Scientist: The target is a chorismate mutase from Gloeobacterales, possibly just one domain, and the binder is an 89-residue minibinder.

Target: MGWRLCGIRGATTVSDNGIATVEQAVLELLTTMQERNHFAASEISSAIFTTTPDLTTIFPSQVARKYLPGWEYVPLLDLAQLPVHGSLPSCIRVLLQVNCEKAQADIHHVYLRSAQNLRPDLL

Starting binder: HHHHHHGNLTEEEREEAEELIRELMEEFAEFAEELEEAAEEGERLTEEQRKLFREYLRKMFEIAEKYGESEAIINAIKEMAEIYIAALR

In silico complex, binder last:
Amino acid sequence: MGWRLCGIRGATTVSDNGIATVEQAVLELLTTMQERNHFAASEISSAIFTTTPDLTTIFPSQVARKYLPGWEYVPLLDLAQLPVHGSLPSCIRVLLQVNCEKAQADIHHVYLRSAQNLRPDLL
Amino acid sequence: HHHHHHGNLTEEEREEAEELIRELMEEFAEFAEELEEAAEEGERLTEEQRKLFREYLRKMFEIAEKYGESEAIINAIKEMAEIYIAALR
């Protein structure tokens, strides 16, 4: 019995607030998170999304419901990102809690596009 | 971006979108087979392969932006994501 609850963080940015633009960015992020960490949607216990205040066209969790099989059963929350002065704008962040057999140190957190600036120490 | 979803497509535009979707899905299927072979050999994806997947997504969303999110486009995107994730499990 080697499973444990792992936290997986992801973030990305968008060039504009267009529906297709946001959907593409979220789908890129979620598929990359699944690919890098080799988990199925059935292994996700919860998913939390945040958007910065300038992103107002869709709920990012809706992208998972719309395009990803198996996510219909995942508990999802969409939250406003704290608007701290100087923080990265046009940004979508995700925190997944996943049942997995990996050690937390072996988890691949994913930072795409301009969100790479949040963790420049990760490549 | 100047391209926006149209609510009403002409028959010609609908046929154009369906042809583009079909062609892109055929290219993606070849890519997916390549990924499946790598997975069977225990190989991890290269950054080039990850970039290529994102390029396929980008191209499909470009079709969606130009012609709108018809059921055909949405289903193609779903299938593309499903194949990518399933091939790597």
């Amino acid at each position: 019995m080697g499973w444990r609850l792992c936290g997986i963080r992801g973030a990305t940015t968008v060039s504009d607030n267009g529906i297709a633009t946001v959907e593409q960015a979220v789908l890129e992020l979620l598929t990359t998170m699944q690919e890098r960490n080799h988990f199925a949607a059935s292994e996700i216990s919860s998913a939390i999304f945040t958007t910065t205040p300038d992103l107002t066209t869709i709920f990012p969790s809706q992208v998972a419901r719309k395009y990803l099989p198996g996510w219909e059963y995942v508990p999802l929350l969409d939250l406003a990102q704290l608007p701290v002065h100087g923080s990265l704008p046009s940004c979508i962040r995700v925190l997944l809690q996943v049942n997995c057999e990996k050690a937390q140190a072996d988890i691949h957190h994913v930072y795409l596009r301009s969100a790479q600036n949040l963790r420049p120490d990760l490549l | 971006h100047h391209h926006h979803h149209h609510g009403n497509l002409t028959e010609e535009e609908r046929e154009e979108a369906e042809e583009l979707i079909r062609e892109l899905m055929e290219e993606f299927a070849e890519f997916a087979e390549e990924l499946e072979e790598a997975a069977e050999e225990g190989e991890r994806l290269t950054e080039e392969q990850r970039k290529l997947f994102r390029e396929y997504l980008r191209k499909m969303f470009e079709i969606a932006e130009k012609y709108g999110e018809s059921e055909a486009i949405i289903n193609a995107i779903k299938e593309m994501a499903e194949i990518y994730i399933a091939a790597l499990r």

Where does it sit?

Colleague: On a mostly helical surface of the target, spanning I19 to H38 and K66 to P69, mainly through the binder's second and third helices. The structures and binding effects here are all computed, and only experiments could confirm them.

Scientist: What about L57→N with K78→L? Binder L57 rests against target L27 and E28, and K78 against target Y67.

Colleague: The variant comes out far behind in the prediction, with no reliable docked arrangement. A polar amide may suit the greasy L27 poorly, but either replacement could be responsible.

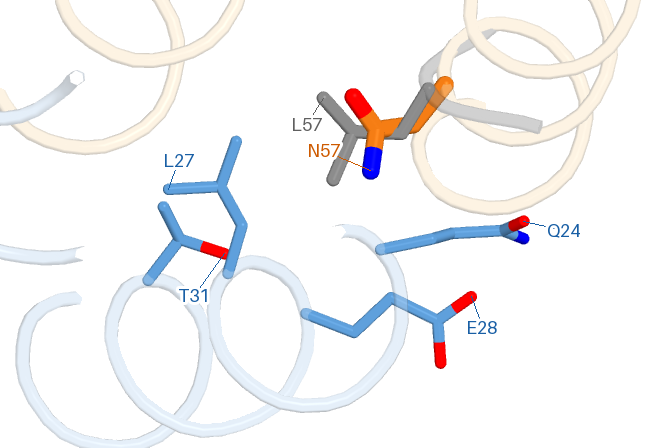
L57→N is overlaid on the earlier pose near L27 and E28, with the old side chain gray, the new one orange and target residues blue. Each close-up shows one of several predicted models, with close polar atoms joined by dashes; the description keeps to bonds found in a majority of the models.

Scientist: And Y84→F with I85→V? Both touch target T31, with Y84 also meeting E35 and I85 meeting Q34.

Colleague: That is predicted to be neutral. Both keep their partners, so the hydroxyl and extra methyl group seem dispensable here.

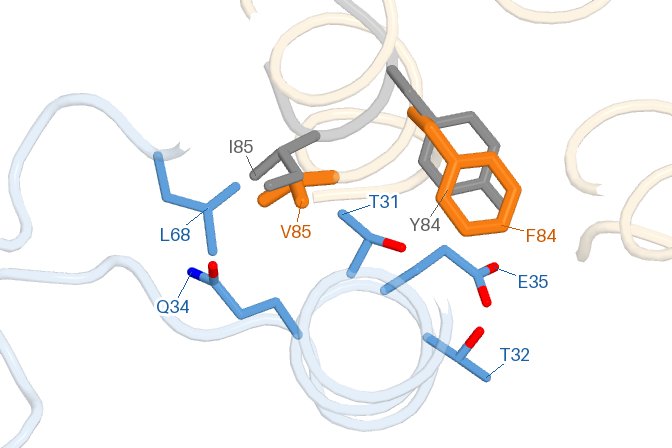
Y84→F and I85→V are shown beside target T31, Q34 and E35.

Scientist: Suppose we take E69→A and K78→A. E69 forms a salt bridge to target K66 and a hydrogen bond to Y67, near the like-charged E23. K78 leans on Y67.

Colleague: Predicted binding diminishes sharply, and no convincing pose emerges. Shortening both probably strips too much from around target Y67.

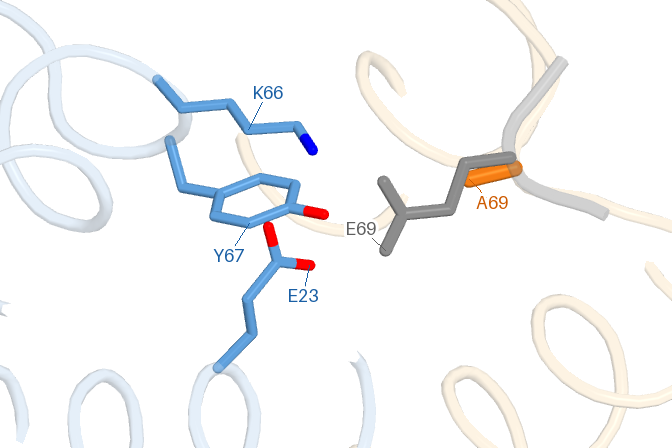
E69→A is overlaid on the earlier pose near target E23, K66 and Y67.

Scientist: How about R54→E and E82→T, which contact target E28 and P69 respectively?

Colleague: They are predicted to be strongly deleterious. E54 puts negative charge beside E28, T82 scarcely reaches P69, and binder L88 loses its backbone hydrogen bond to target H38. Their shares of the damage are unclear.

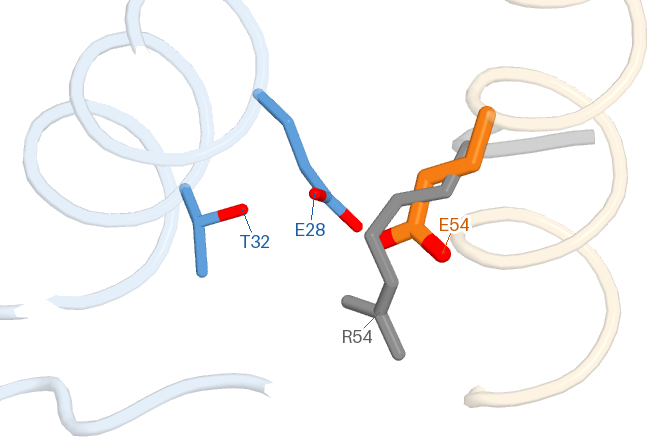
R54→E is shown with target E28 and T32.

Scientist: What of I74→D and L88→A? I74 touches target K66 and Y67, while L88 touches E35 and bonds to H38 through its backbone.

Colleague: This variant comes out ahead in the prediction and becomes the current lead. A88 keeps both interactions, and D74 touches Y67. An acid may suit the neighborhood of positive K66, though the contacts don't establish that.

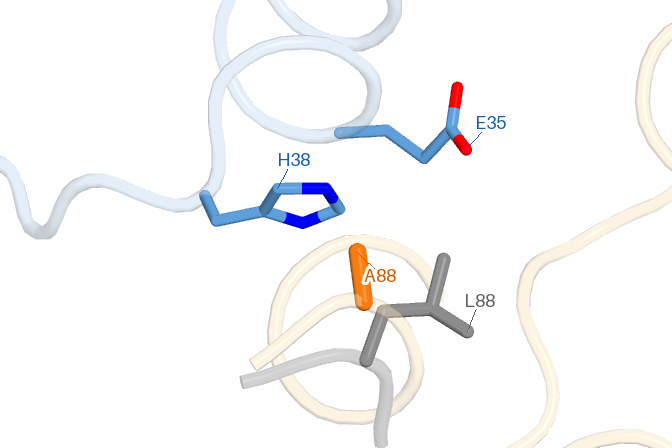
L88→A is shown with target E35 and H38.

Scientist: On that lead, consider A64→P, E65→A and I85→T. Only I85 has a steady partner, target Q34.

Colleague: The prediction is essentially unchanged, so the lead stands. T85 meets T31 and Q34, A65 grazes A20, and binder E69 loses its hydrogen bond to Y67. Small gains and losses may cancel.

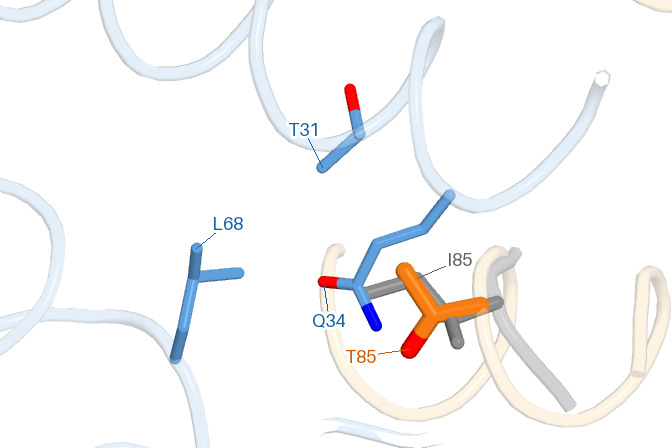
I85→T is shown with target T31, Q34 and L68.

Scientist: And E65→A with E69→H? E65 has no steady partner, and E69 still bonds to target K66 and Y67 while lying near E23.

Colleague: The pair is predicted to boost binding, and both carry forward. H69 hydrogen-bonds to E23 and Y67, A65 brushes A20, and binder D74 now touches K66. Trading repulsion from E23 for a hydrogen bond plausibly helps, though H69 isn't tested alone.

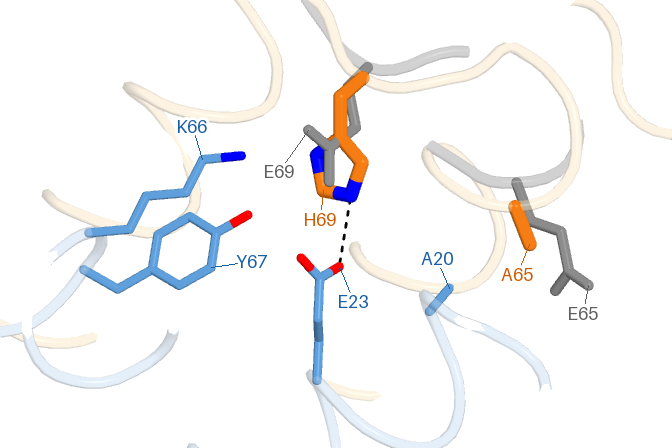
E65→A and E69→H are shown with target A20, E23, K66 and Y67.

Scientist: Then R50→P, A64→P and A81→V? R50 forms a salt bridge to target E35 but sits near positive R36. A64 has no steady contact, and A81 only skims T31, Y67 and L68.

Colleague: They are predicted to be beneficial, and all three join the current lead. V81 reaches target L27, P50 still touches E35, and P64 grazes A20. Better hydrophobic filling and less repulsion from R36 may outweigh the lost salt bridge and a few other lost contacts.

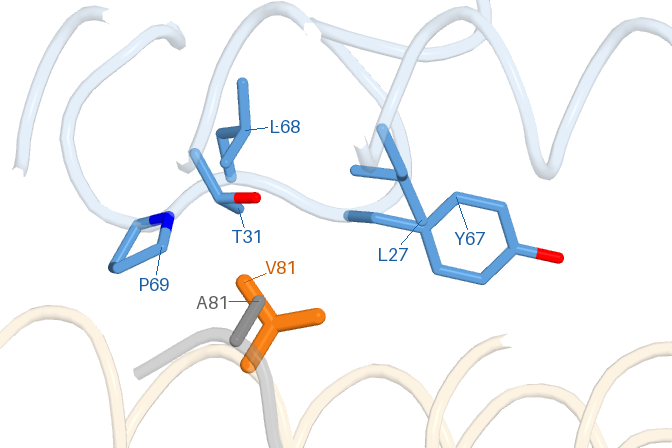
A81→V is shown among target L27, T31, Y67, L68 and P69.

Scientist: What happens with H6→M, A88→W and R89→Y? H6 grazes target I19, A88 touches E35, and both A88 and R89 make backbone hydrogen bonds to H38.

Colleague: The variant falls far behind in the prediction. W88 lies against E35 and H38, Y89 against A40, and M6 has no steady partner. Both backbone bonds vanish, perhaps because the bulky rings displace the binder's tail.

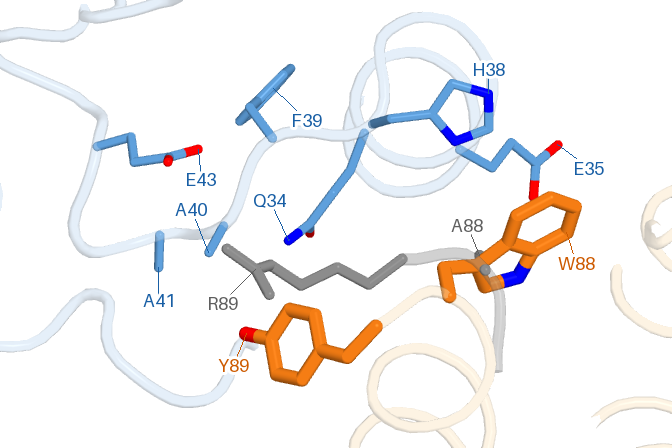
A88→W and R89→Y are shown near target E35, H38 and A40.

Scientist: And R58→E with I77→R? R58 hardly reaches target Q24, while I77 sits against Y67.

Colleague: These are predicted to diminish binding greatly. E58 touches Q24, and R77 gains a salt bridge to E23 and a hydrogen bond to Y67. But binder H69 loses its hold on E23, so arginine may be displacing a better arrangement.

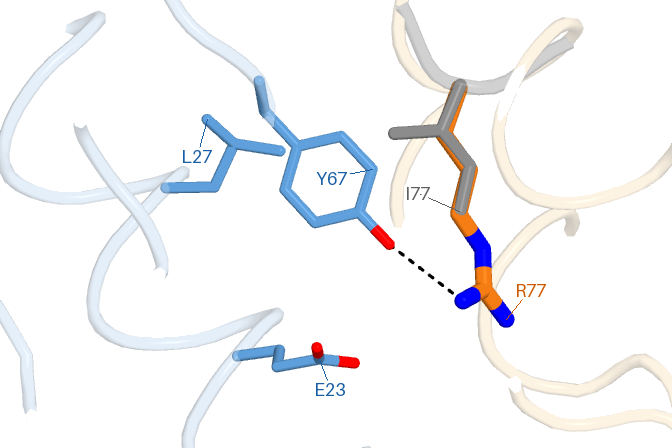
I77→R is shown with target E23, L27 and Y67.

Scientist: Consider R44→L, R54→E and V81→L. R44 grazes target H38, R54 touches E28 near R36, and V81 meets L27.

Colleague: Together they are predicted to be neutral, and the lead stays. L81 adds Y67 and L68, while some packing elsewhere goes. E54 again faces E28 but hydrogen-bonds to T31, so an acid there is not always costly.

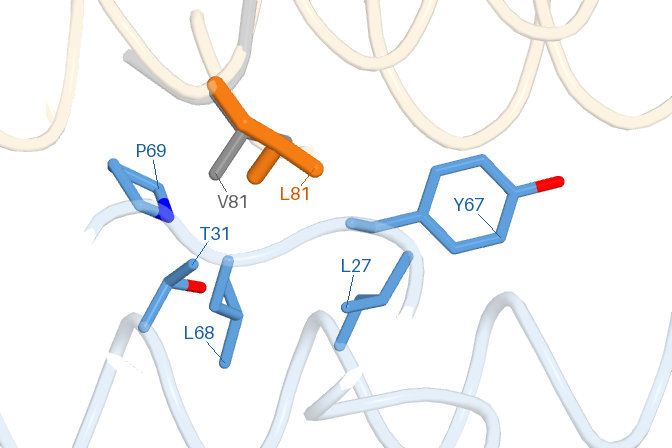
V81→L is shown among target L27, Y67 and L68.

Scientist: How about R44→N, P50→K and I85→W? R44 skims target H38, P50 touches E35, and I85 meets T31, Q34 and P69.

Colleague: The predicted effect is heavily deleterious. N44 loses contact, K50 keeps E35, and W85 adds L68, but binder A88 loses its bond to H38. Tryptophan may wedge that end away.

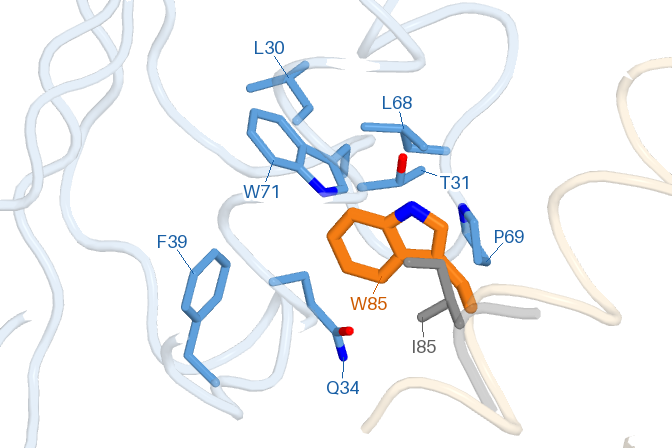
I85→W is shown near target T31, Q34, L68 and P69.

Scientist: What about P64→M, K78→F and Y84→N? P64 brushes target A20, K78 touches K66 and Y67, and Y84 covers T31 and E35.

Colleague: That comes out far behind in the prediction, and the binder shifts. M64 only grazes the surface, F78 meets Y67 and P69, and N84 hydrogen-bonds to E35. Binder F61 loses Y67, suggesting that the central packing is disturbed.

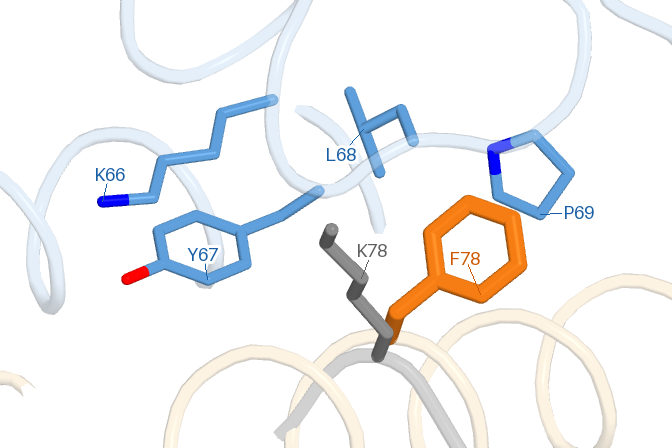
K78→F is shown with target K66, Y67 and P69.

Scientist: And R58→K with R89→K? R58 grazes target Q24, and R89's backbone bonds to H38.

Colleague: Predicted binding holds about level. Both lysines keep the charge and make only glancing contact, so R89's bond seems expendable.

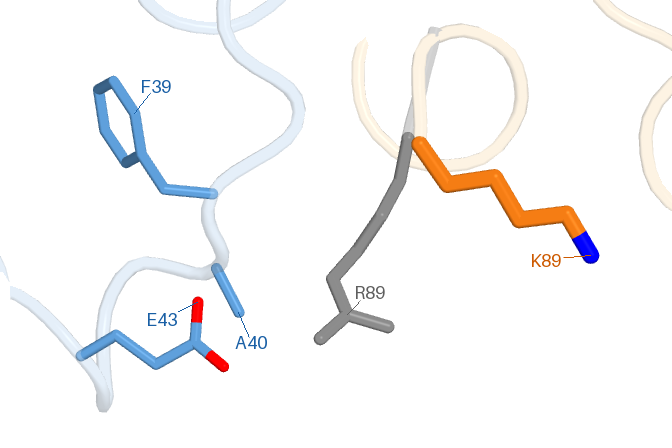
R89→K is shown near target F39, A40 and E43.

Scientist: Take R44→M, R54→I and A65→G. R44 and A65 skim target H38 and A20 respectively, and R54 touches E28.

Colleague: The prediction shows no real change. M44 settles against H38, I54 keeps E28, and G65 still skims A20. Binder R58 gains a salt bridge to E28 but approaches target R113, which may offset it.

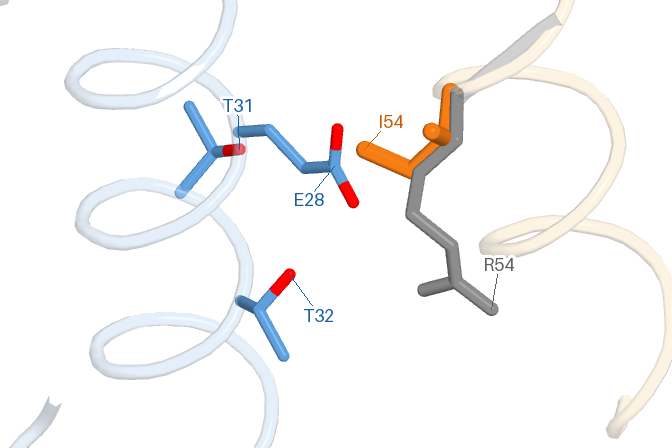
R54→I is shown with target E28, T31 and T32.

Scientist: What of R54→H and I85→V, where R54 touches target E28 and I85 meets T31, Q34 and P69?

Colleague: This variant is predicted to be neutral. H54 keeps E28 and hydrogen-bonds to T32, perhaps compensating as V85 retains only P69 and binder A88 loses its bond to H38.

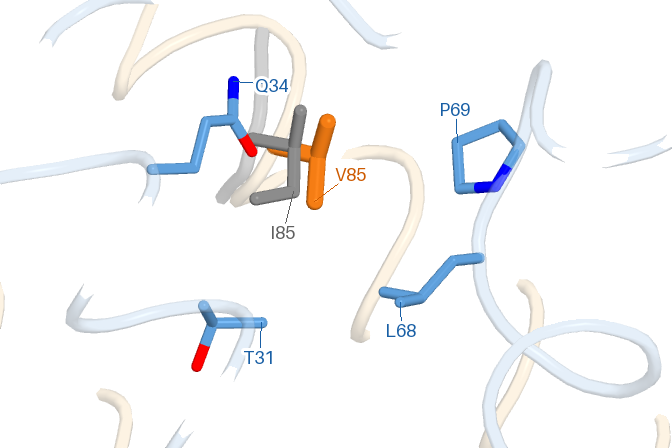
I85→V is shown with target T31, Q34 and P69.

Scientist: And H69→D, V81→G and A88→L? H69 bonds to target E23, V81 touches L27, and A88 meets E35 and bonds to H38.

Colleague: They are predicted to diminish binding severely. D69 pairs with K66 instead of E23, G81 gives up L27, and L88 touches Q34 and E35 without the H38 bond. Glycine may also loosen the helix, but the causes can't be separated.

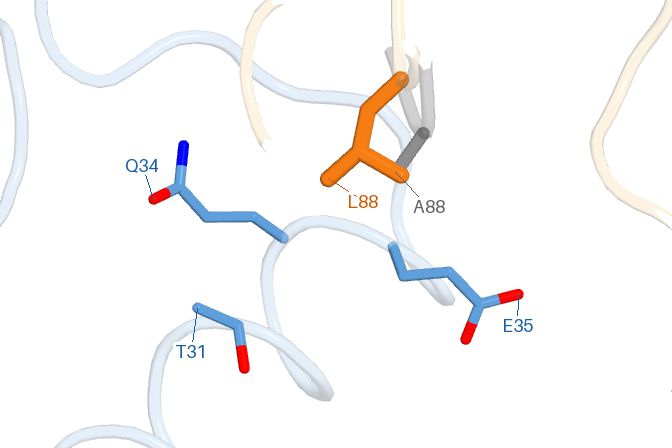
A88→L is shown with target T31, Q34 and E35.

Scientist: Which design is best overall?

Colleague: The current lead, far ahead of the start in the prediction and with a confidently modelled interface. It carries R50→P, A64→P, E65→A, E69→H, I74→D, A81→V and L88→A.

Final binder: HHHHHHGNLTEEEREEAEELIRELMEEFAEFAEELEEAAEEGERLTEEQPKLFREYLRKMFEIPAKYGHSEAIDNAIKEMVEIYIAAAR

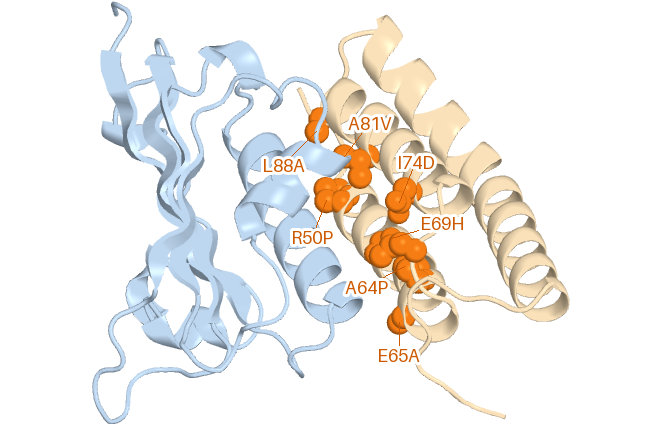
The final complex shows the target in pale blue, the binder in pale orange and the changed side chains as orange spheres.

Scientist: So what does this target want?

Colleague: The predictions favor a hydrophobic center, with binder L57, F61, I77 and valine or leucine at 81 covering target L27 and Y67. Around it, they favor histidine at 69 for target E23, aspartate at 74 for K66 and Y67, and lysine retained at 78. Along target T31 to H38, they favor aromatics at binder 53 and 84, a modest branched residue at 85 and alanine at 88. Position 54 is tolerant.

Since the replacements come in groups, the warnings are tentative. The predictions disfavor tryptophan at 85 or 88, asparagine at 57 or 84, arginine at 77 and glycine at 81, and extra contacts seem little help when they unsettle existing ones.